# Side-chain requirements of a minibinder for a bacterial class I SAM-dependent methyltransferase

A loop isoleucine, set among acidic residues and near a helical tryptophan, marked the site examined on this bacterial class I SAM-dependent methyltransferase. A 63-residue minibinder faced it with two helices. All structures, and every gain, loss or tie described here, were computed rather than measured.

Target sequence: MTATPVPITPELHTYLLAHTSPRDEVQNWLIERTAELGGVARMQIAPEQGVLLTILARLTRAEVAVEVGTFTGYSSICIARGLAEGGRLICCDISEQWTAIAREAWSRAGVAERIDLRIAPALETLEALPAGEHIDFAFVDADKEPYWEYYSALITRLRPGGILAFDNTFRNGDVVDSRRAGAGRGGDPDPGALHVFNERLVADERVEVVMLPIADGLTVAQKR

Starting binder: NKRISIIKYLMEKFSEAARKHKKAIEDGAPIKDIIFYGNLAKQNAGDIVINTKKLEKELKEAQ

Computed backbone of the complex, before any changes:
Amino acid sequence: MTATPVPITPELHTYLLAHTSPRDEVQNWLIERTAELGGVARMQIAPEQGVLLTILARLTRAEVAVEVGTFTGYSSICIARGLAEGGRLICCDISEQWTAIAREAWSRAGVAERIDLRIAPALETLEALPAGEHIDFAFVDADKEPYWEYYSALITRLRPGGILAFDNTFRNGDVVDSRRAGAGRGGDPDPGALHVFNERLVADERVEVVMLPIADGLTVAQKR
Amino acid sequence: NKRISIIKYLMEKFSEAARKHKKAIEDGAPIKDIIFYGNLAKQNAGDIVINTKKLEKELKEAQ
């Protein structure tokens, strides 16, 4: 029997944040700017995930990184700061409005010259990337239904030893509920889509996978 | 046409957000979720408007 993880209470989460590298002035500005968008602001990643993305980009010595789902640019700042000298981040998003905020944030953070924003459906952008194993790091934080398609386009382009990270793999715990039979509802897709992705990924022999209990679940996969 | 493909994709995102908004209301979901889907639909509609204006400009420049 393995030990059960400590529950992350609000108090423990406060302690965690106090012992994570602090946000800087640009990151704080971006959090406030994003909050002006109202309810969609909750799409922004947690600060501790941001620090982890910087570390992962740095550890992979990323010269080429990809982000699927840019939103207002919090994660892209974090990734860009971790890039190797001369490294580039390709950002995929569909929104002109959200990414206009991201571009301002990138300018304030001094990383705009490292980022290549591509406004299009993300799968079209990914499939148009050069073939061959040239991507060092990628972060996926977008609509969950196409996660396998994003993975499939990225894994063939990822170098051996490169890393993919997938956000929201708990989906507020819904993945546990999605294993129940007949859980589909009206305008929602079947609740099993993310669960199916999680099962397929861990079974894929091309990667070594860990699902981390950070924020709403972060899955890290390293290509063998 | 790339601009039209972007508009089509945004219309799908708008429609999905609108359906989720309606379902959240019907299911009595937490108010924060109702607000979230409403704002998401609004943002997608805004991006449709932006792209439609760009398409009009591209048409005029092609004439």
């Amino acid at each position: 029997m393995t030990a059960t993880p400590v529950p992350i209470t609000p108090e423990l989460h406060t302690y965690l944040l106090a012992h994570t590298s602090p946000r800087d002035e640009v990151q704080n500005w971006l959090i406030e700017r994003t909050a002006e968008l109202g309810g969609v602001a909750r799409m922004q990643i947690a600060p501790e995930q941001g620090v982890l993305l910087t570390i992962l980009a740095r550890l992979t010595r990323a010269e080429v990184a990809v982000e699927v789902g840019t939103f207002t640019g919090y994660s892209s700042i974090c990734i860009a700061r971790g890039l190797a000298e001369g490294g580039r981040l390709i950002c995929c998003d569909i929104s002109e409005q959200w990414t206009a905020i991201a571009r301002e944030a990138w300018s304030r953070a001094g990383v705009a010259e490292r980022i290549d924003l591509r406004i299009a459906p993300a799968l079209e952008t990914l499939e148009a990337l050069p073939a061959g194993e040239h991507i060092d790091f990628a972060f996926v934080d977008a609509d969950k239904e196409p996660y396998w398609e994003y993975y499939s386009a990225l894994i063939t382009r990822l170098r051996p030893g490169g890393i993919l990270a997938f956000d929201n793999t708990f989906r507020n715990g819904d993945v546990v509920d999605s294993r129940r039979a007949g859980a589909g509802r009206g305008g929602d897709p079947d609740p099993g889509a993310l669960h199916v992705f999680n099962e397929r990924l861990v079974a894929d022999e091309r990667v070594e996978v860990v699902m981390l209990p950070i924020a709403d679940g972060l899955t890290v996969a390293q290509k063998r | 046409n790339k601009r039209i493909s972007i508009i089509k994709y945004l219309m799908e995102k708008f429609s999905e957000a609108a359906r989720k908004h309606k379902k959240a209301i019907e299911d009595g979901a937490p108010i924060k979720d109702i607000i979230f889907y409403g704002n998401l639909a609004k943002q997608n509609a805004g991006d449709i408007v932006i792209n439609t204006k760009k398409l009009e400009k591209e048409l005029k420049e092609a004439q």

The starting binder served as the first lead, and each mutation was made in the current lead.

## 1. D47Y

The D47Y variant was predicted to bind far less tightly than the current lead. On binder helix 2, D47 had hydrogen-bonded to target S95 and the backbone of target E96 and Q97. Tyrosine probably could not reproduce this arrangement, and no reliable pose emerged.

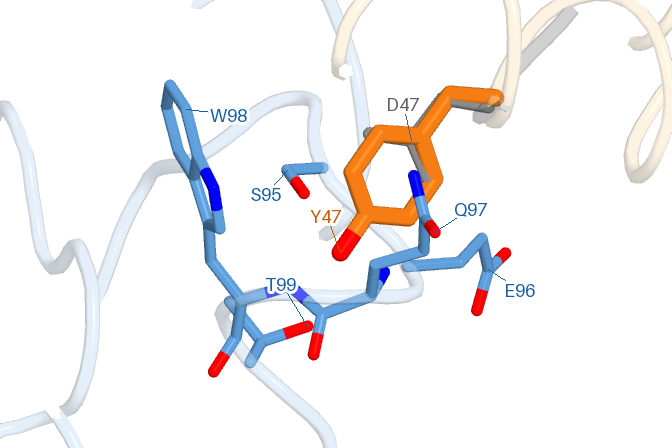
D47Y laid onto the earlier pose near target S95 to T99, with the old side chain gray, the new one orange and target residues blue. These views use one predicted model apiece and draw its polar contacts as dashes; the text counts only contacts that most of the models share.

## 2. I6F

Against the current lead, I6F was computed to bind more weakly. I6, on binder helix 1, had rested against target I94. Phenylalanine also reached target I119, A120 and P121, but the binder shifted, suggesting that the ring fitted only at a cost elsewhere.

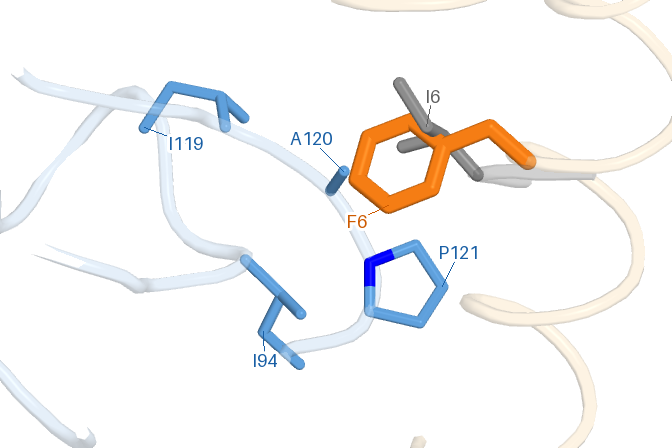
I6F beside target I94, I119, A120 and P121.

## 3. K13A

K13A yielded a binder expected to grip far less firmly. Alanine removed the salt bridge from helix 1 to target D143, and the placement became uncertain. That charge pair probably helped to position the helix.

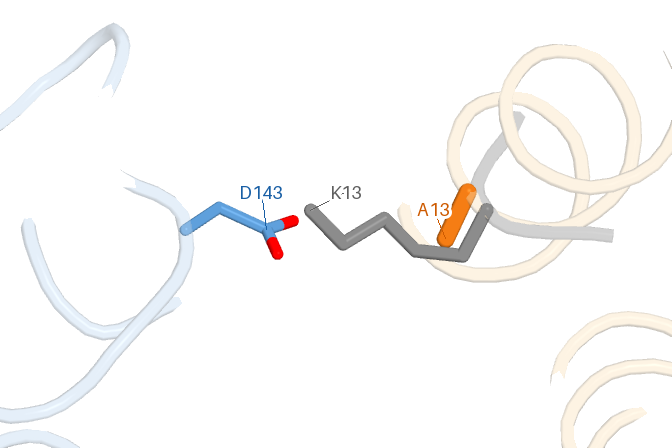
K13A beside target D143.

## 4. D47L

The modelled effect of D47L was highly unfavorable, leaving no dependable pose. Leucine branches like aspartate, but its side chain cannot hydrogen-bond to target S95 or the adjoining backbone, so shape alone appeared insufficient.

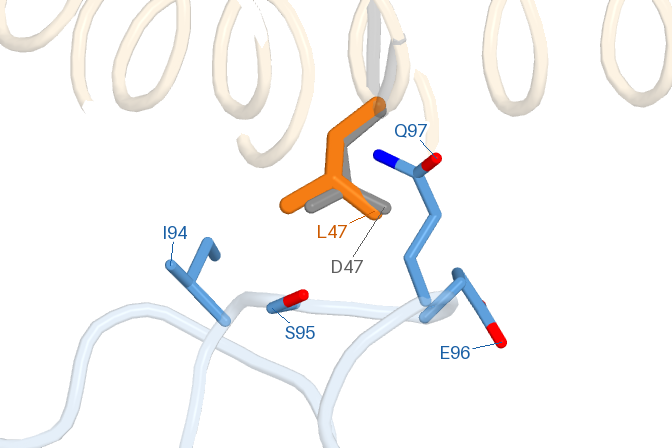
D47L overlaid on the earlier pose, with target I94 to Q97.

## 5. F36N

The F36N variant was predicted to bind much less tightly. On binder helix 2, F36 had covered target G39, V40, R42 and M43. Small, polar asparagine presumably could not replace that packing, and the binder was not placed with confidence.

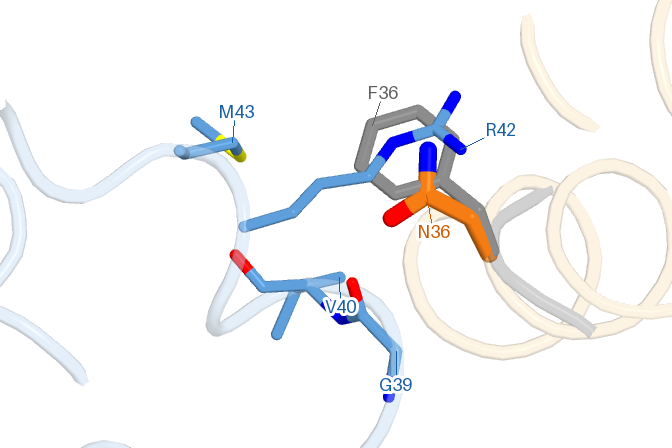
F36N laid onto the earlier pose, with target G39, V40, R42 and M43.

## 6. D33Q

Relative to the current lead, predicted binding of D33Q was weaker. D33, on binder helix 2, had formed a salt bridge with target R42. The longer, neutral glutamine may have met that arginine poorly, although the pose was too uncertain to tell.

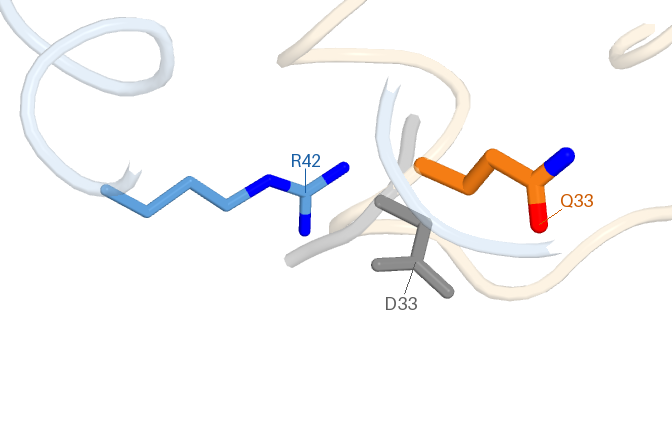
D33Q beside target R42.

## 7. D33N

D33N gave a binder expected to hold about as firmly as the current lead, and was not retained. A hydrogen bond to target R42 replaced the salt bridge, while binder N39 gained hydrogen bonds to the backbone of target L37 and V40. The charge thus seemed dispensable if the side chain stayed short and polar.

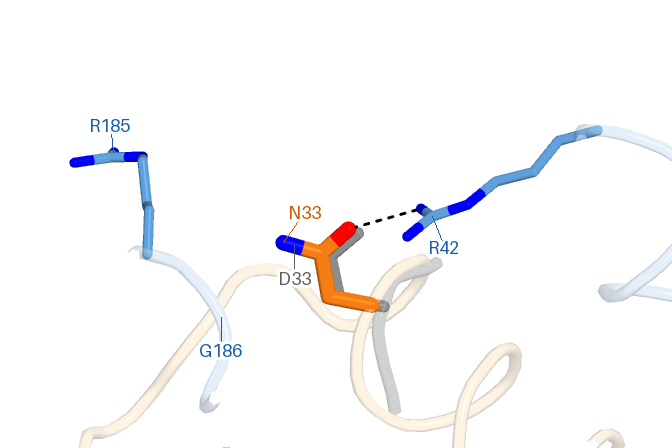
D33N with target R42, R185 and G186.

## 8. Q43M

The computed effect of Q43M on binding was roughly neutral, so glutamine stayed. On binder helix 2, methionine preserved the backbone hydrogen bond to target Q97 and the contact with target W98. Its added packing against Q97 brought no evident benefit.

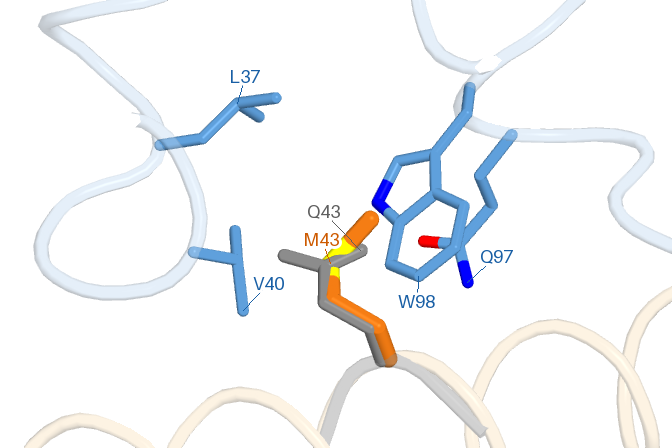
Q43M among target L37, V40, Q97 and W98.

## 9. D47T

The D47T variant was expected to bind far less tightly, and its pose was unresolved. Although polar, threonine's single hydroxyl probably lacked the reach and charge with which aspartate engaged both target S95 and the neighboring backbone.

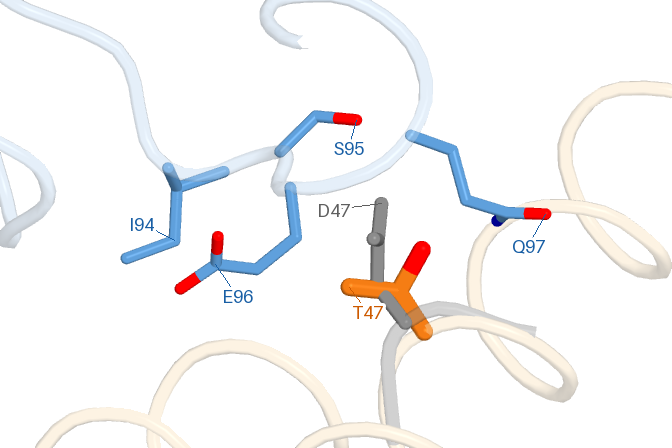
D47T superimposed on the earlier pose, with target I94 to Q97.

## 10. I50H

Compared with the current lead, I50H was much weaker in predicted binding. I50, on binder helix 2, had lain against target E96 and Q97. Their side-chain carbons may suit an aliphatic neighbor better than a flat, polar ring, but no trustworthy pose was available to confirm this.

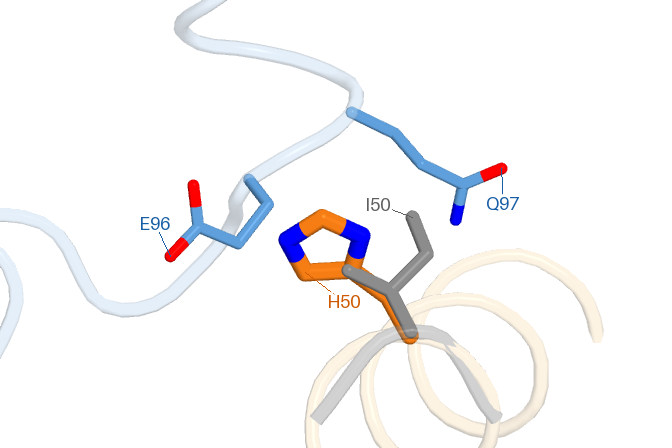
I50H laid onto the earlier pose, with target E96 and Q97.

## 11. R3E

R3E produced a binder modelled to grip far less firmly, with no settled placement. R3, on binder helix 1, had only grazed target E96, so lost contact hardly explained the result. Repulsion between the new glutamate and E96 was a plausible cause.

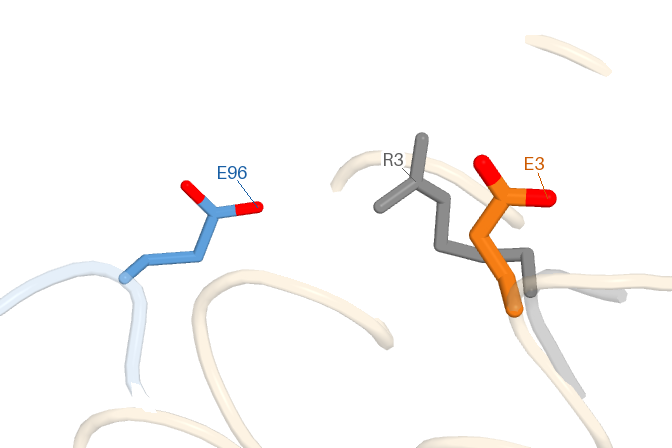
R3E beside target E96.

## 12. S5R

The predicted effect of S5R on binding was favorable, and this variant became the current lead. Serine, on binder helix 1, had made no lasting contact, whereas arginine lay against target E124 and formed a salt bridge, the likely source of the gain. Elsewhere, binder Q43 picked up target V40 and binder F36 lost target G39.

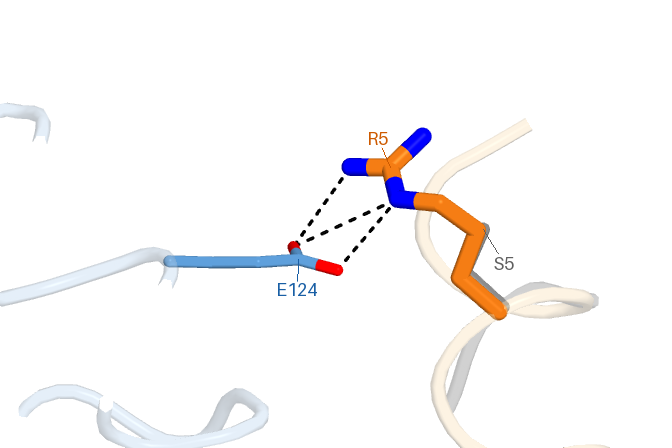
S5R beside target E124.

## 13. F36L

The F36L variant was predicted to bind less tightly than the new lead. Leucine kept target V40 but lost R42 and M43, and binder Q43 also parted from V40. Hydrophobicity alone apparently did not substitute for the breadth of the ring.

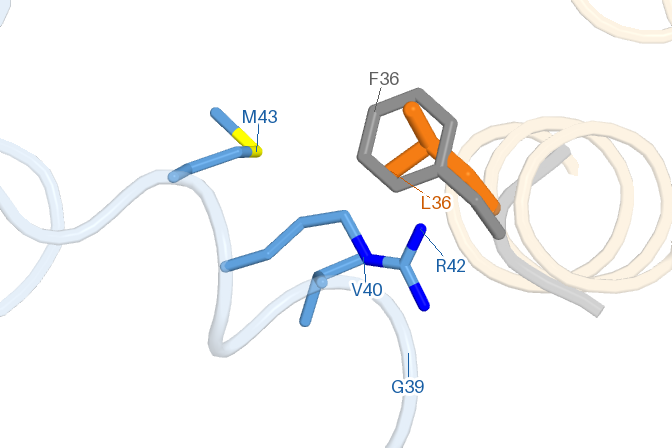
F36L with target G39, V40, R42 and M43.

## 14. E16K

Against the current lead, E16K was computed to bind more strongly, and it was carried forward with S5R. On binder helix 1, glutamate had sat close to the like charge of target E145. Lysine turned that presumed repulsion into a salt bridge. Binder K13 also gained contact with target I94, and binder N39 a hydrogen bond to the backbone of target L37.

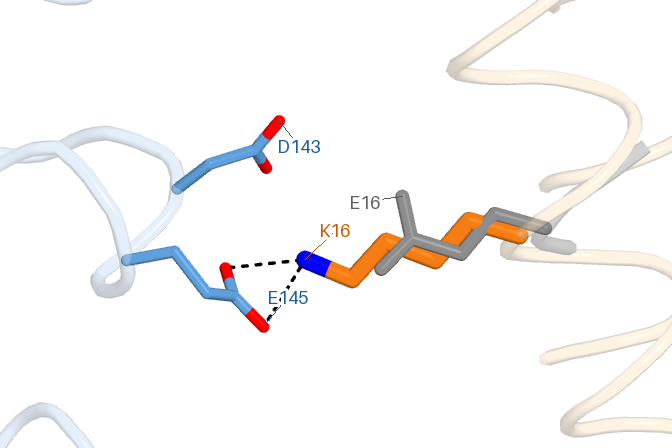
E16K with target D143 and E145.

## 15. Q43F

Q43F yielded a binder expected to grip more firmly, and the mutation joined the current lead. Phenylalanine gave up a hydrogen bond to target W98 but kept the backbone bond to target Q97, and its packing extended from target V40 and W98 to L37 and Q97. Since methionine had been neutral in an earlier background, a rigid ring may have filled this largely hydrophobic patch better.

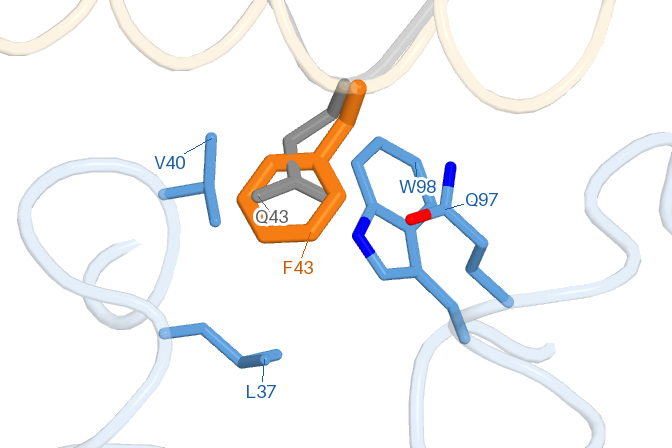
Q43F among target L37, V40, Q97 and W98.

## 16. K16R

The modelled effect of K16R was about neutral, and lysine was kept. Arginine lost the salt bridge and merely brushed target D143 and E145. This suggested that E16K had owed more to removing a negative charge than to forming a particular pair.

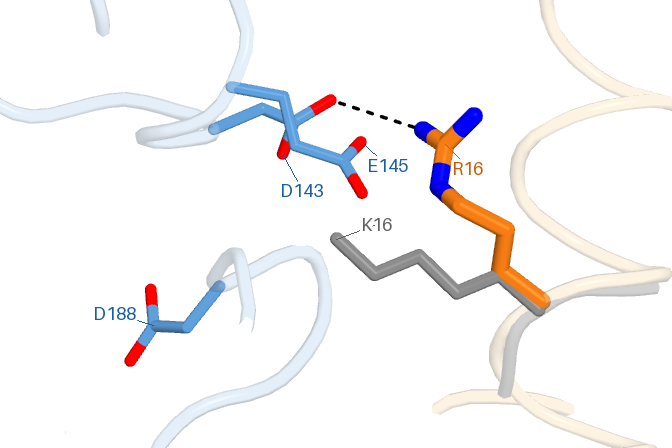
K16R with target D143, E145 and D188.

## 17. N39D

The N39D variant was predicted to bind about as well as the current lead, and was not adopted. On binder helix 2, asparagine had hydrogen-bonded to the backbone of target L37, G39 and V40, of which aspartate kept only G39. New salt bridges from binder K16 and K20 to target D190 may have offset the loss.

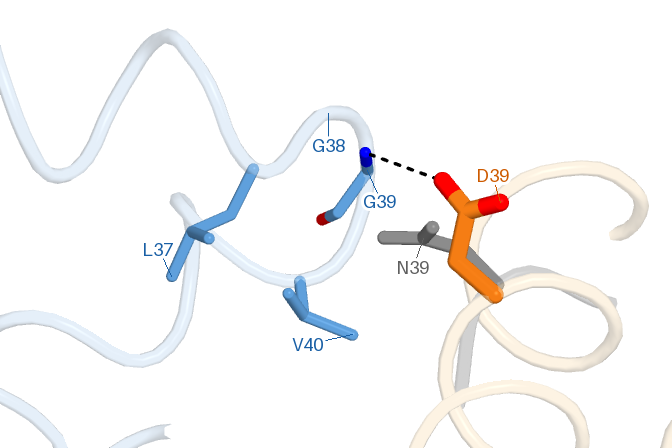
N39D alongside target L37 to V40.

## 18. D47P

Set against the current lead, D47P was far weaker in computed binding and gave no credible pose. Proline lacks the carboxylate that had engaged target S95, E96 and Q97, and it may also have distorted binder helix 2.

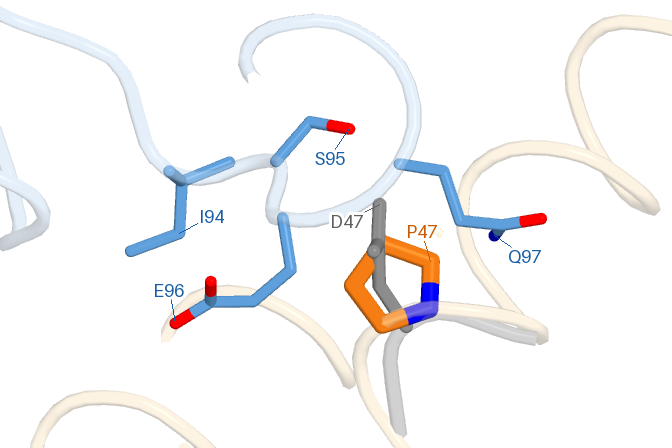
D47P overlaid on the earlier pose, with target I94 to Q97.

## The final design and the target's preferences

The best design was S5R/E16K/Q43F, which had a confidently modelled interface and was predicted to bind far better than the start.

Final sequence: NKRIRIIKYLMEKFSKAARKHKKAIEDGAPIKDIIFYGNLAKFNAGDIVINTKKLEKELKEAQ

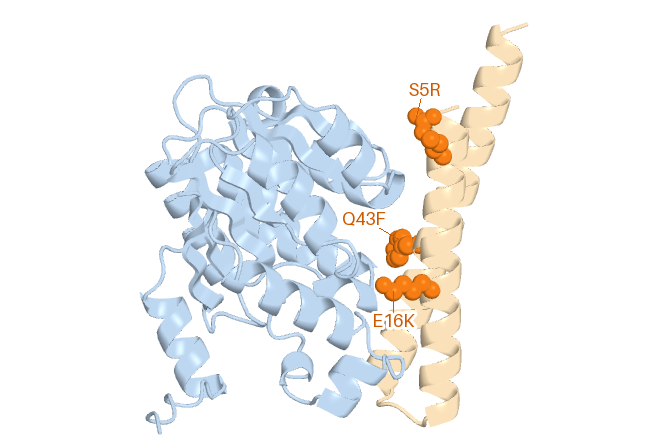
The final complex, with the target pale blue, the binder pale orange and side chains differing from the start as orange spheres.

On binder helix 1, the predictions favored basic residues at positions 3, 5, 13 and 16, facing target E96, E124, D143 and E145 respectively. Between them, binder I6, Y9 and L10 gathered around target I94.

On binder helix 2, they favored aspartate at 47, where tyrosine, leucine, threonine and proline all fared far worse. Phenylalanine was preferred at 36 and 43, against the surface around target V40 and W98, and isoleucine at 50. Positions 33 and 39 each accepted aspartate or asparagine.

The predictions argued against acids at binder positions 3 and 16, a bulky ring at 6, truncation at 13, glutamine at 33, smaller side chains at 36 and histidine at 50.